Designing a minibinder against an ABM domain-containing protein

How can a small protein grip a patch of helices and loop where greasy side chains lie among charged and polar ones? It has to cover the nonpolar surface, find partners for any polar groups it buries, and keep its own fold. That is the problem posed by this site on an ABM domain-containing protein from Pseudomonadota. All structures and outcomes here are computed predictions, and none comes from an experiment.

Target sequence: MWAVTRSIKFQNKLAKEAIINALKSRSKDMFQDGDMIIRAFTNVTENSIEIFHLFKNKEYVNKQRAGWTNQFWQDIREMGGTVSFTEGECEVEYSPRIDLKDFSKIE

Starting binder, 64 residues: MKKYKLLKEKIWDFESGDEFDKALHEAAQAYKSYRKKHPSVNKVAYGVTIDDEGKGRLTLLILN

Co-folded model of the target and the binder:
Amino acid sequence: MWAVTRSIKFQNKLAKEAIINALKSRSKDMFQDGDMIIRAFTNVTENSIEIFHLFKNKEYVNKQRAGWTNQFWQDIREMGGTVSFTEGECEVEYSPRIDLKDFSKIE
Amino acid sequence: MKKYKLLKEKIWDFESGDEFDKALHEAAQAYKSYRKKHPSVNKVAYGVTIDDEGKGRLTLLILN
């Protein structure tokens, strides 16, 4: 599995909210067609976020970089944002007591 | 007491994620072009509304 973590600082809170909403609007396509397994959003500050992505393999990530993904992050940088990332092979451990379907029932 | 003054507003309506990507790029280019003519401007905000079908509106605000 391959992980990509992006750290984004926005010029303001409205920009942060707009980009998060846009990313969430694509979740179905990313999970279904993009080999994305997990995505997690960490609210680091009012104007910054970290986004963890776990993919089945690196091939999907390379394909996205050849397409729209680089332009999307460059457009954020043009509008006053800072974008950095780290990536690598990812070995996942998780609790044997977790059933991921039960996360949707948390109230 | 200090409030932002709206210098420019631009709106894009979009009906898909692909159209949103184009709208975001056009917004970035519009801000870049505005700053080229007005170098002292360095404040921007943008907002997005998106429905369950991926349709929505991007609003760019260039501020003072």

Each candidate makes one swap in the incumbent, the best design so far, and replaces it only if predicted to bind better.

1. Binder Y46, in a loop, rests against the target's A15, A18, I19 and M79. Should Y to A at position 46 go into affinity maturation? No; it is predicted to undermine binding. The candidate has no reliable modelled pose. The ring probably fills a nonpolar space between the target's helices that a methyl group cannot.

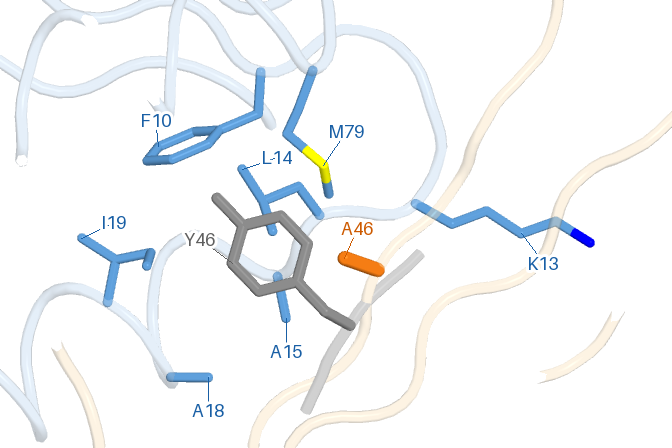
Y to A at position 46, with the old side chain gray, the new one orange and target residues, including A15, A18, I19 and M79, blue. Here and below, any dashes link polar atoms that lie close in one sampled model; the discussion ignores those that don't recur across predictions.

2. Binder I50, on the third strand, lies against the target's A22 and S25. Is I to F at position 50 an upgrade? No, it is predicted to be a sideways move. Phenylalanine keeps S25 and loses A22, so the larger group apparently offers no net advantage.

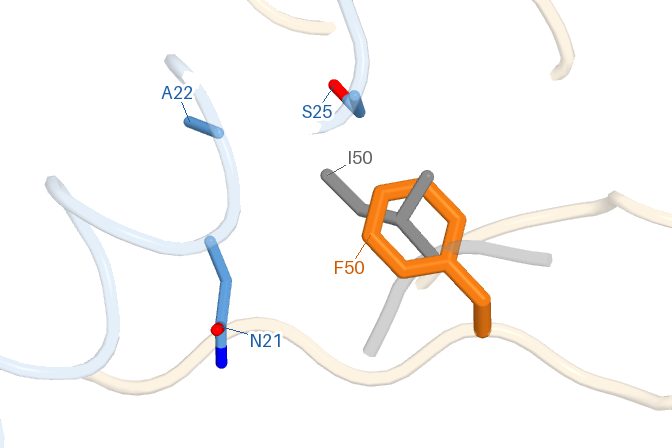
I to F at position 50, with target N21, A22 and S25.

3. Binder H25, on the helix, both touches and hydrogen-bonds to the target's Q71 and D75. Would the candidate with H to Q at position 25 bind the target better or worse than the incumbent? Far worse, by prediction, and no dependable pose emerges. Glutamine can also hydrogen-bond, which suggests that the ring's shape and the placement of its nitrogens matter.

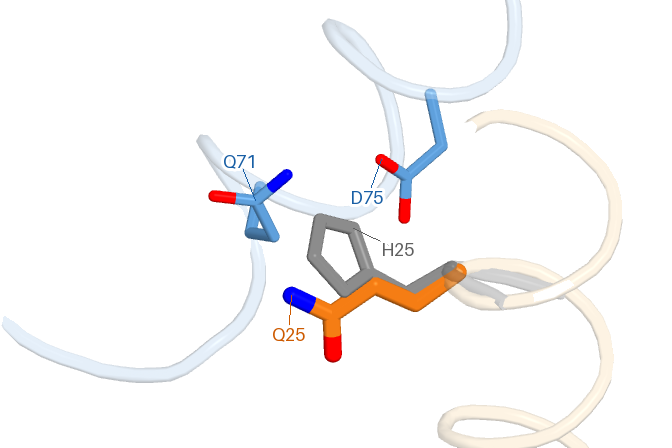
H to Q at position 25, with target Q71 and D75.

4. Binder G47, in a loop, only grazes the target's A18. Should G to P at position 47 go forward? Yes; it is predicted to boost binding greatly, and this candidate becomes the incumbent. Proline also only grazes A18, so contacts do not explain the gain. Its ring restricts the backbone and may hold neighbouring binder Y46 ready for the target.

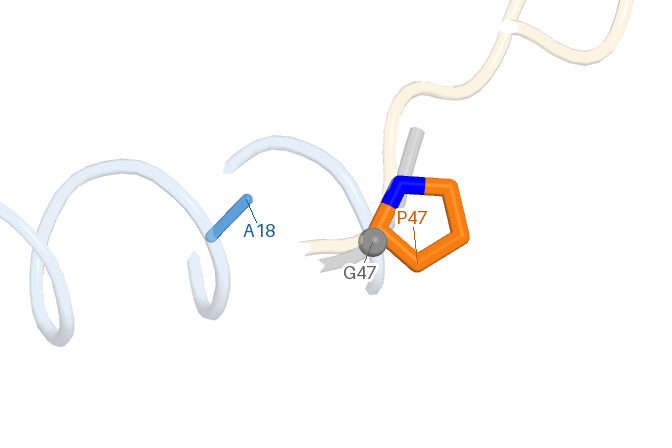
G to P at position 47, with target A18.

5. Binder G17, at the start of the helix, hardly reaches the target's R26. Is G to P at position 17 an upgrade? No, the model calls it a sideways move. Proline now leans on R26, but the contact seems to add little. A helix's first turn often tolerates proline, which may explain why it costs nothing.

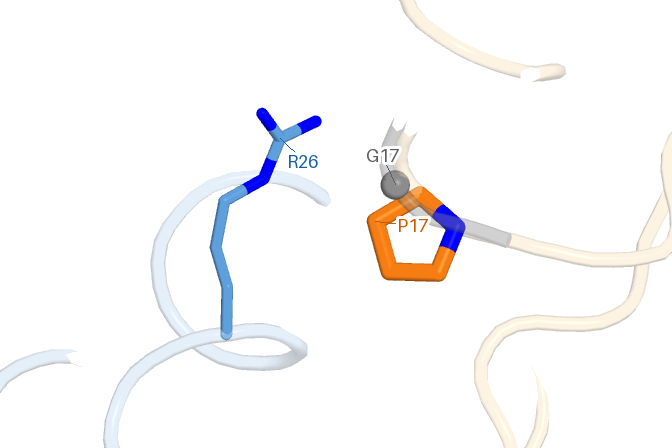
G to P at position 17, with target R26.

6. Binder V44, on the second strand, makes backbone hydrogen bonds to the target's Q11 and N12 and touches its M79. Would the candidate with V to H at position 44 bind better or worse than the incumbent? Far worse, in the prediction. Histidine touches Q11 and hydrogen-bonds to the M79 backbone, while binder R35 gains a salt bridge with target E78. But the original backbone bonds disappear, as do binder N42's bond to Q11 and binder L24's contact with M79. The larger, polar ring probably pushes the strand out of place.

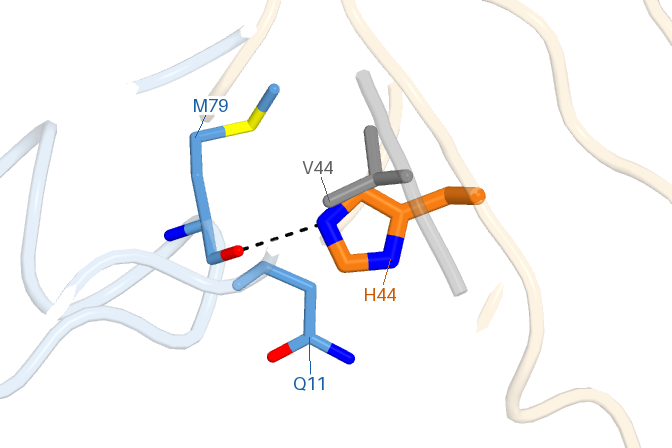
V to H at position 44, with target Q11 and M79.

7. Binder A27, on the helix, just brushes the target's M79. Should A to G at position 27 go forward? It is optional; predicted binding seems unaffected, so the incumbent stays. Glycine is likewise at the fringe of M79, suggesting that the methyl group contributes little here.

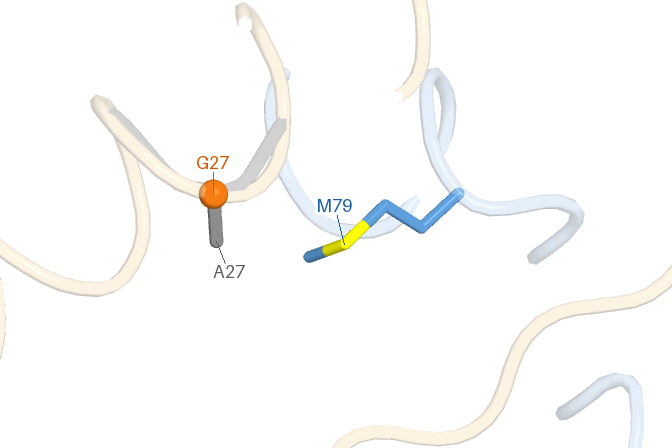
A to G at position 27, with target M79.

8. Binder L24, on the helix, nestles among the target's F72, D75 and M79. Is L to D at position 24 an upgrade? No, it is a large predicted downgrade, and the model finds no convincing pose. Aspartate would bury a negative charge among nonpolar groups and beside the negative D75, probably at a heavy cost.

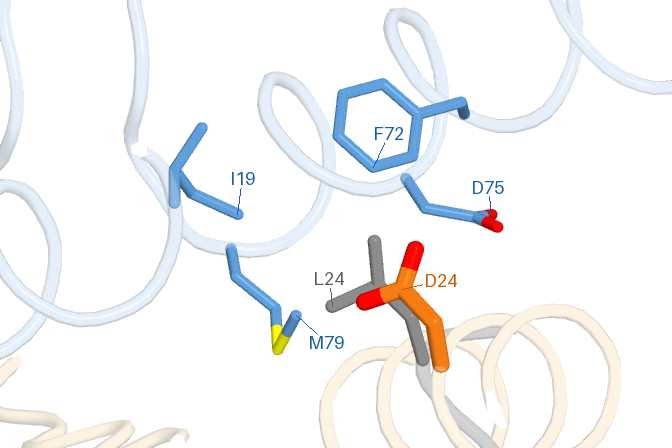
L to D at position 24, laid onto the earlier design's pose, with target I19, F72, D75 and M79.

9. Binder K43, on the second strand, scarcely meets the target's Q11. With K to I at position 43, would the candidate hold the target more or less tightly than the incumbent does? Neither; binding is computed to be about the same. Isoleucine stays just as marginal, so this side chain probably matters little to the interface.

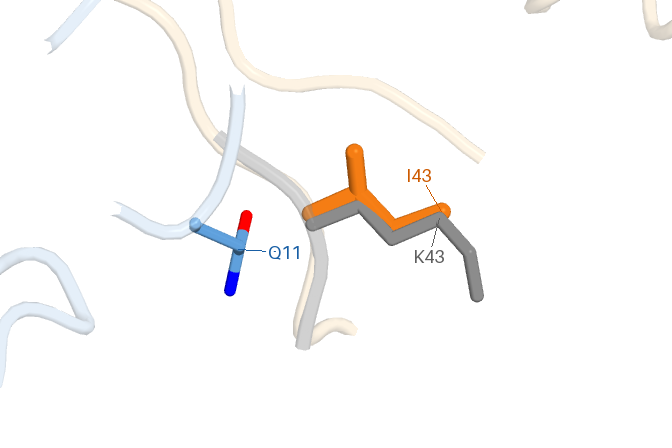
K to I at position 43, with target Q11.

10. Binder F20, on the helix, sits against the target's A22. Should F to I at position 20 go forward? It is optional; modelled binding hardly changes, and the incumbent stays. Isoleucine keeps the A22 contact, although binder I50 loses the target's A22 and S25, and binder D18 comes near the like-charged target D29. An aromatic ring appears dispensable here.

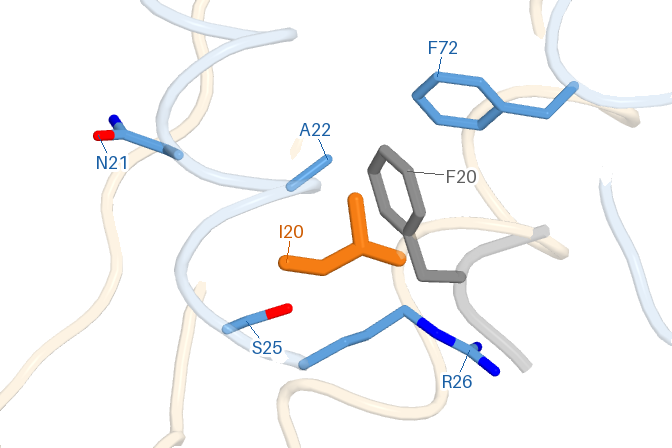
F to I at position 20, with target A22, S25, R26 and F72.

11. Binder D21, on the helix, forms a salt bridge with the target's R26. Is D to K at position 21 an upgrade? No, it is a predicted downgrade. Lysine lies against target W68, and the salt bridge is gone. The new contact probably cannot pay for turning an attractive pair of charges into two positive ones.

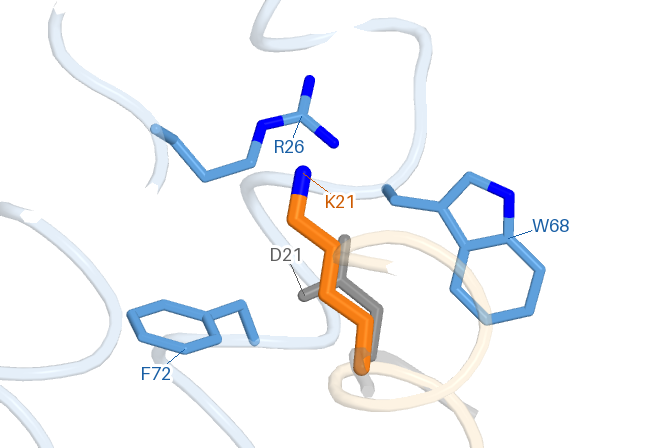
D to K at position 21, with target R26, W68 and F72.

12. Binder L24 spans the target's F72, D75 and M79. Would the candidate with L to V at position 24 bind better or worse? Worse than the incumbent, by prediction. Of the three contacts, valine keeps only F72. Taken with the aspartate result, this suggests that the position needs both nonpolar character and enough reach.

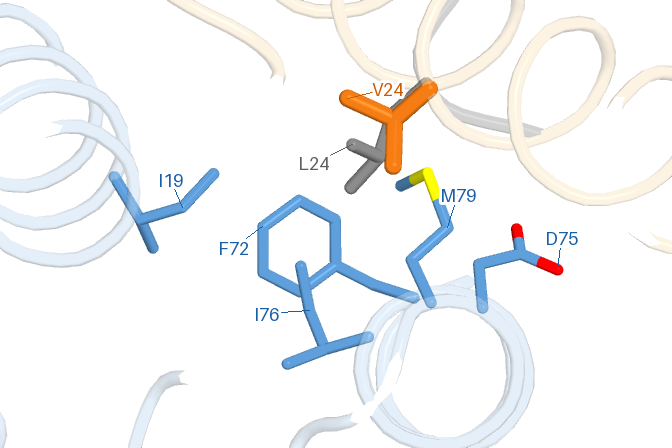
L to V at position 24, with target F72, D75 and M79.

13. Binder A27 sits at the very edge of the target's M79. Should A to L at position 27 go forward? No; it is predicted to undermine binding severely. Leucine does make fuller contact with M79, so the contacts alone do not account for the loss. Since glycine is tolerated, a plausible reading is that there is room only for something small.

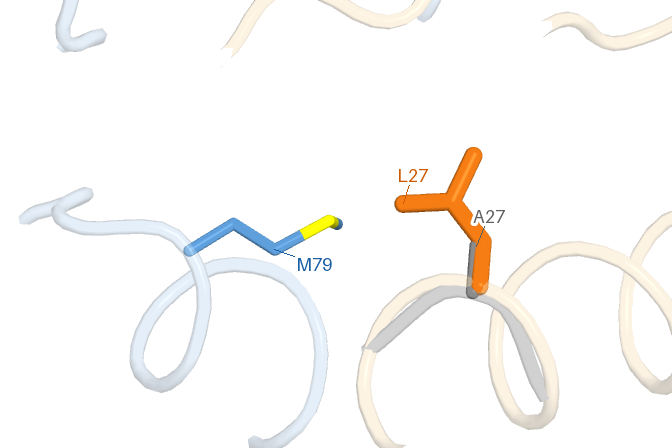
A to L at position 27, with target M79.

14. Binder V48, on the third strand, presses against the target's A18. Is V to A at position 48 an upgrade? Yes, it is a predicted upgrade, and this candidate becomes the incumbent. Alanine still touches A18. Binder A27 now meets target M79 and binder P47 meets target L14, while binder I50 loses target S25. The smaller side chain may let the surfaces settle closer together.

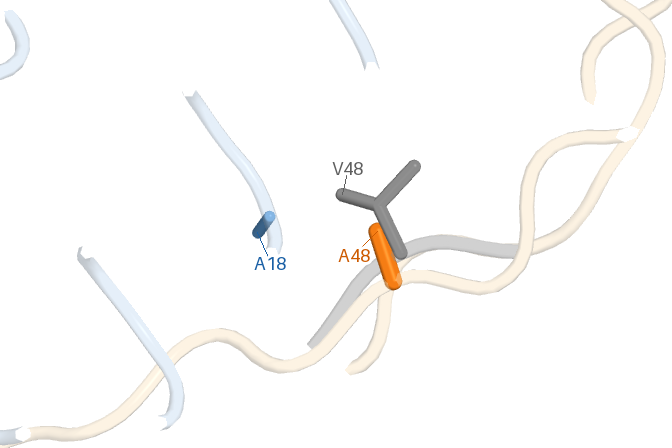
V to A at position 48, with target A18.

15. In the incumbent, binder G17 makes a backbone hydrogen bond to the target's R26. Would the candidate with G to Y at position 17 bind the target better or worse? Worse than the incumbent, the model predicts. Tyrosine touches target S25 and R26 and hydrogen-bonds to the S25 backbone, but the bond to R26 and binder A27's contact with target M79 are lost. Unlike the compact proline, this bulky ring may nudge the helix out of position.

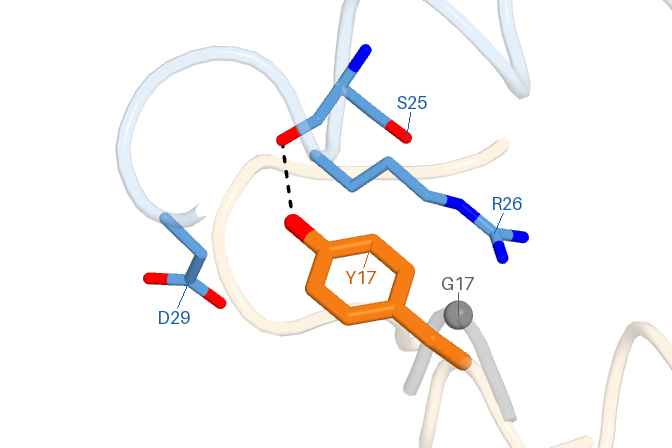
G to Y at position 17, with target S25, R26 and D29.

16. Binder L60, on the fourth strand, has only a glancing contact with the target's M79. Should L to M at position 60 go forward? No; it is expected to undermine binding badly, and no trustworthy pose is found. So faint a contact does not explain this. Leucine may support the binder's own core in a way that flexible methionine cannot.

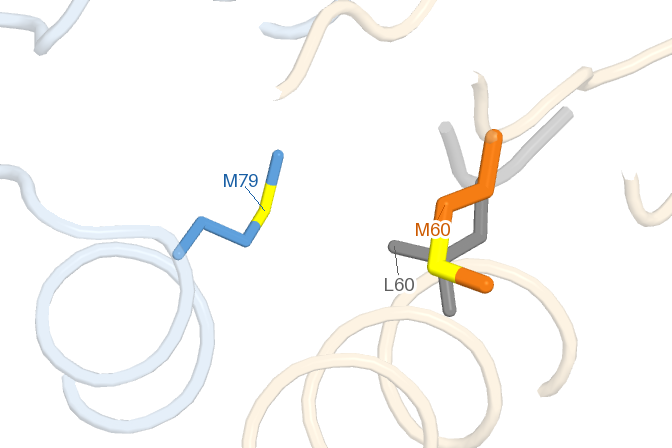
L to M at position 60, with target M79.

17. Binder K32, on the helix, lies along the target's E78. Is K to M at position 32 an upgrade? No, it is computed to be a sideways move. Methionine keeps that contact, though binder A28 loses its own with E78. Lysine's hydrocarbon stem, which methionine mimics, may matter more here than its charge.

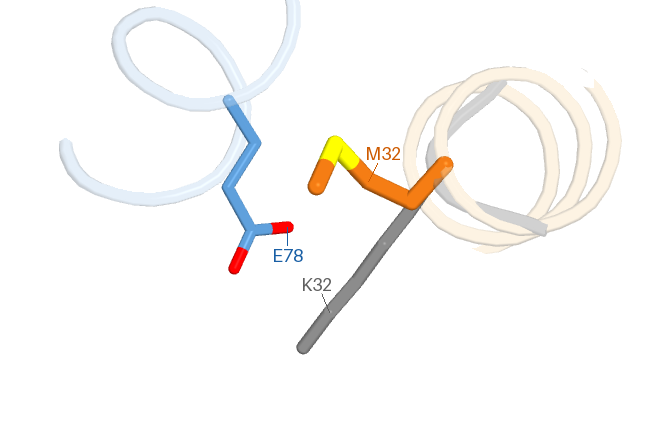
K to M at position 32, with target E78.

The best design overall carries two swaps, G to P at position 47 and V to A at position 48. It has a confidently modelled interface and is predicted to bind far better than the start.

Final binder: MKKYKLLKEKIWDFESGDEFDKALHEAAQAYKSYRKKHPSVNKVAYPATIDDEGKGRLTLLILN

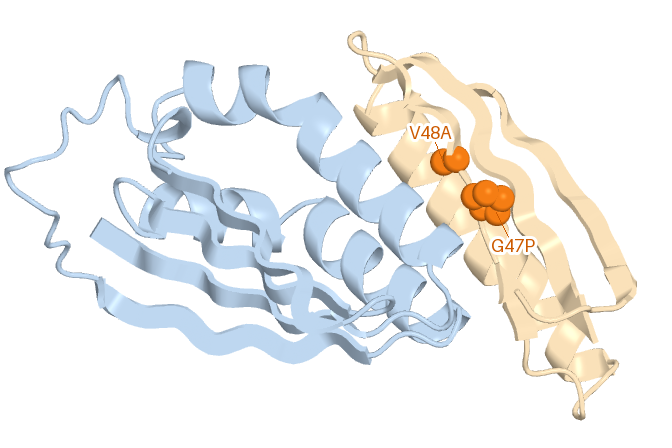
The final complex, with the target pale blue, the binder pale orange and the side chains that differ from the start as orange spheres.

So what does this target want? The predictions favor nonpolar cover for the patch around its I19, F72 and M79, supplied by leucine at binder position 24, a ring such as tyrosine at 46 and a compact valine at 44, whose backbone bonds to target Q11 and N12. Around that patch they favor matched polar partners: histidine at binder position 25 for target Q71 and D75, and an acidic side chain at 21 for target R26. Near target L14 and A18, they favor rigid proline at binder position 47 and small alanine at 48.

Binder positions 20, 32, 43 and 50 each tolerate the nonpolar substitute tried. The predictions argue against bulk at binder positions 17, 27 and 44, a charged or shorter side chain at 24, a positive charge at 21, and giving up the ring at 25 or 46 or the leucine at 60. Above all, they favor a close overall fit over extra contacts from any single side chain.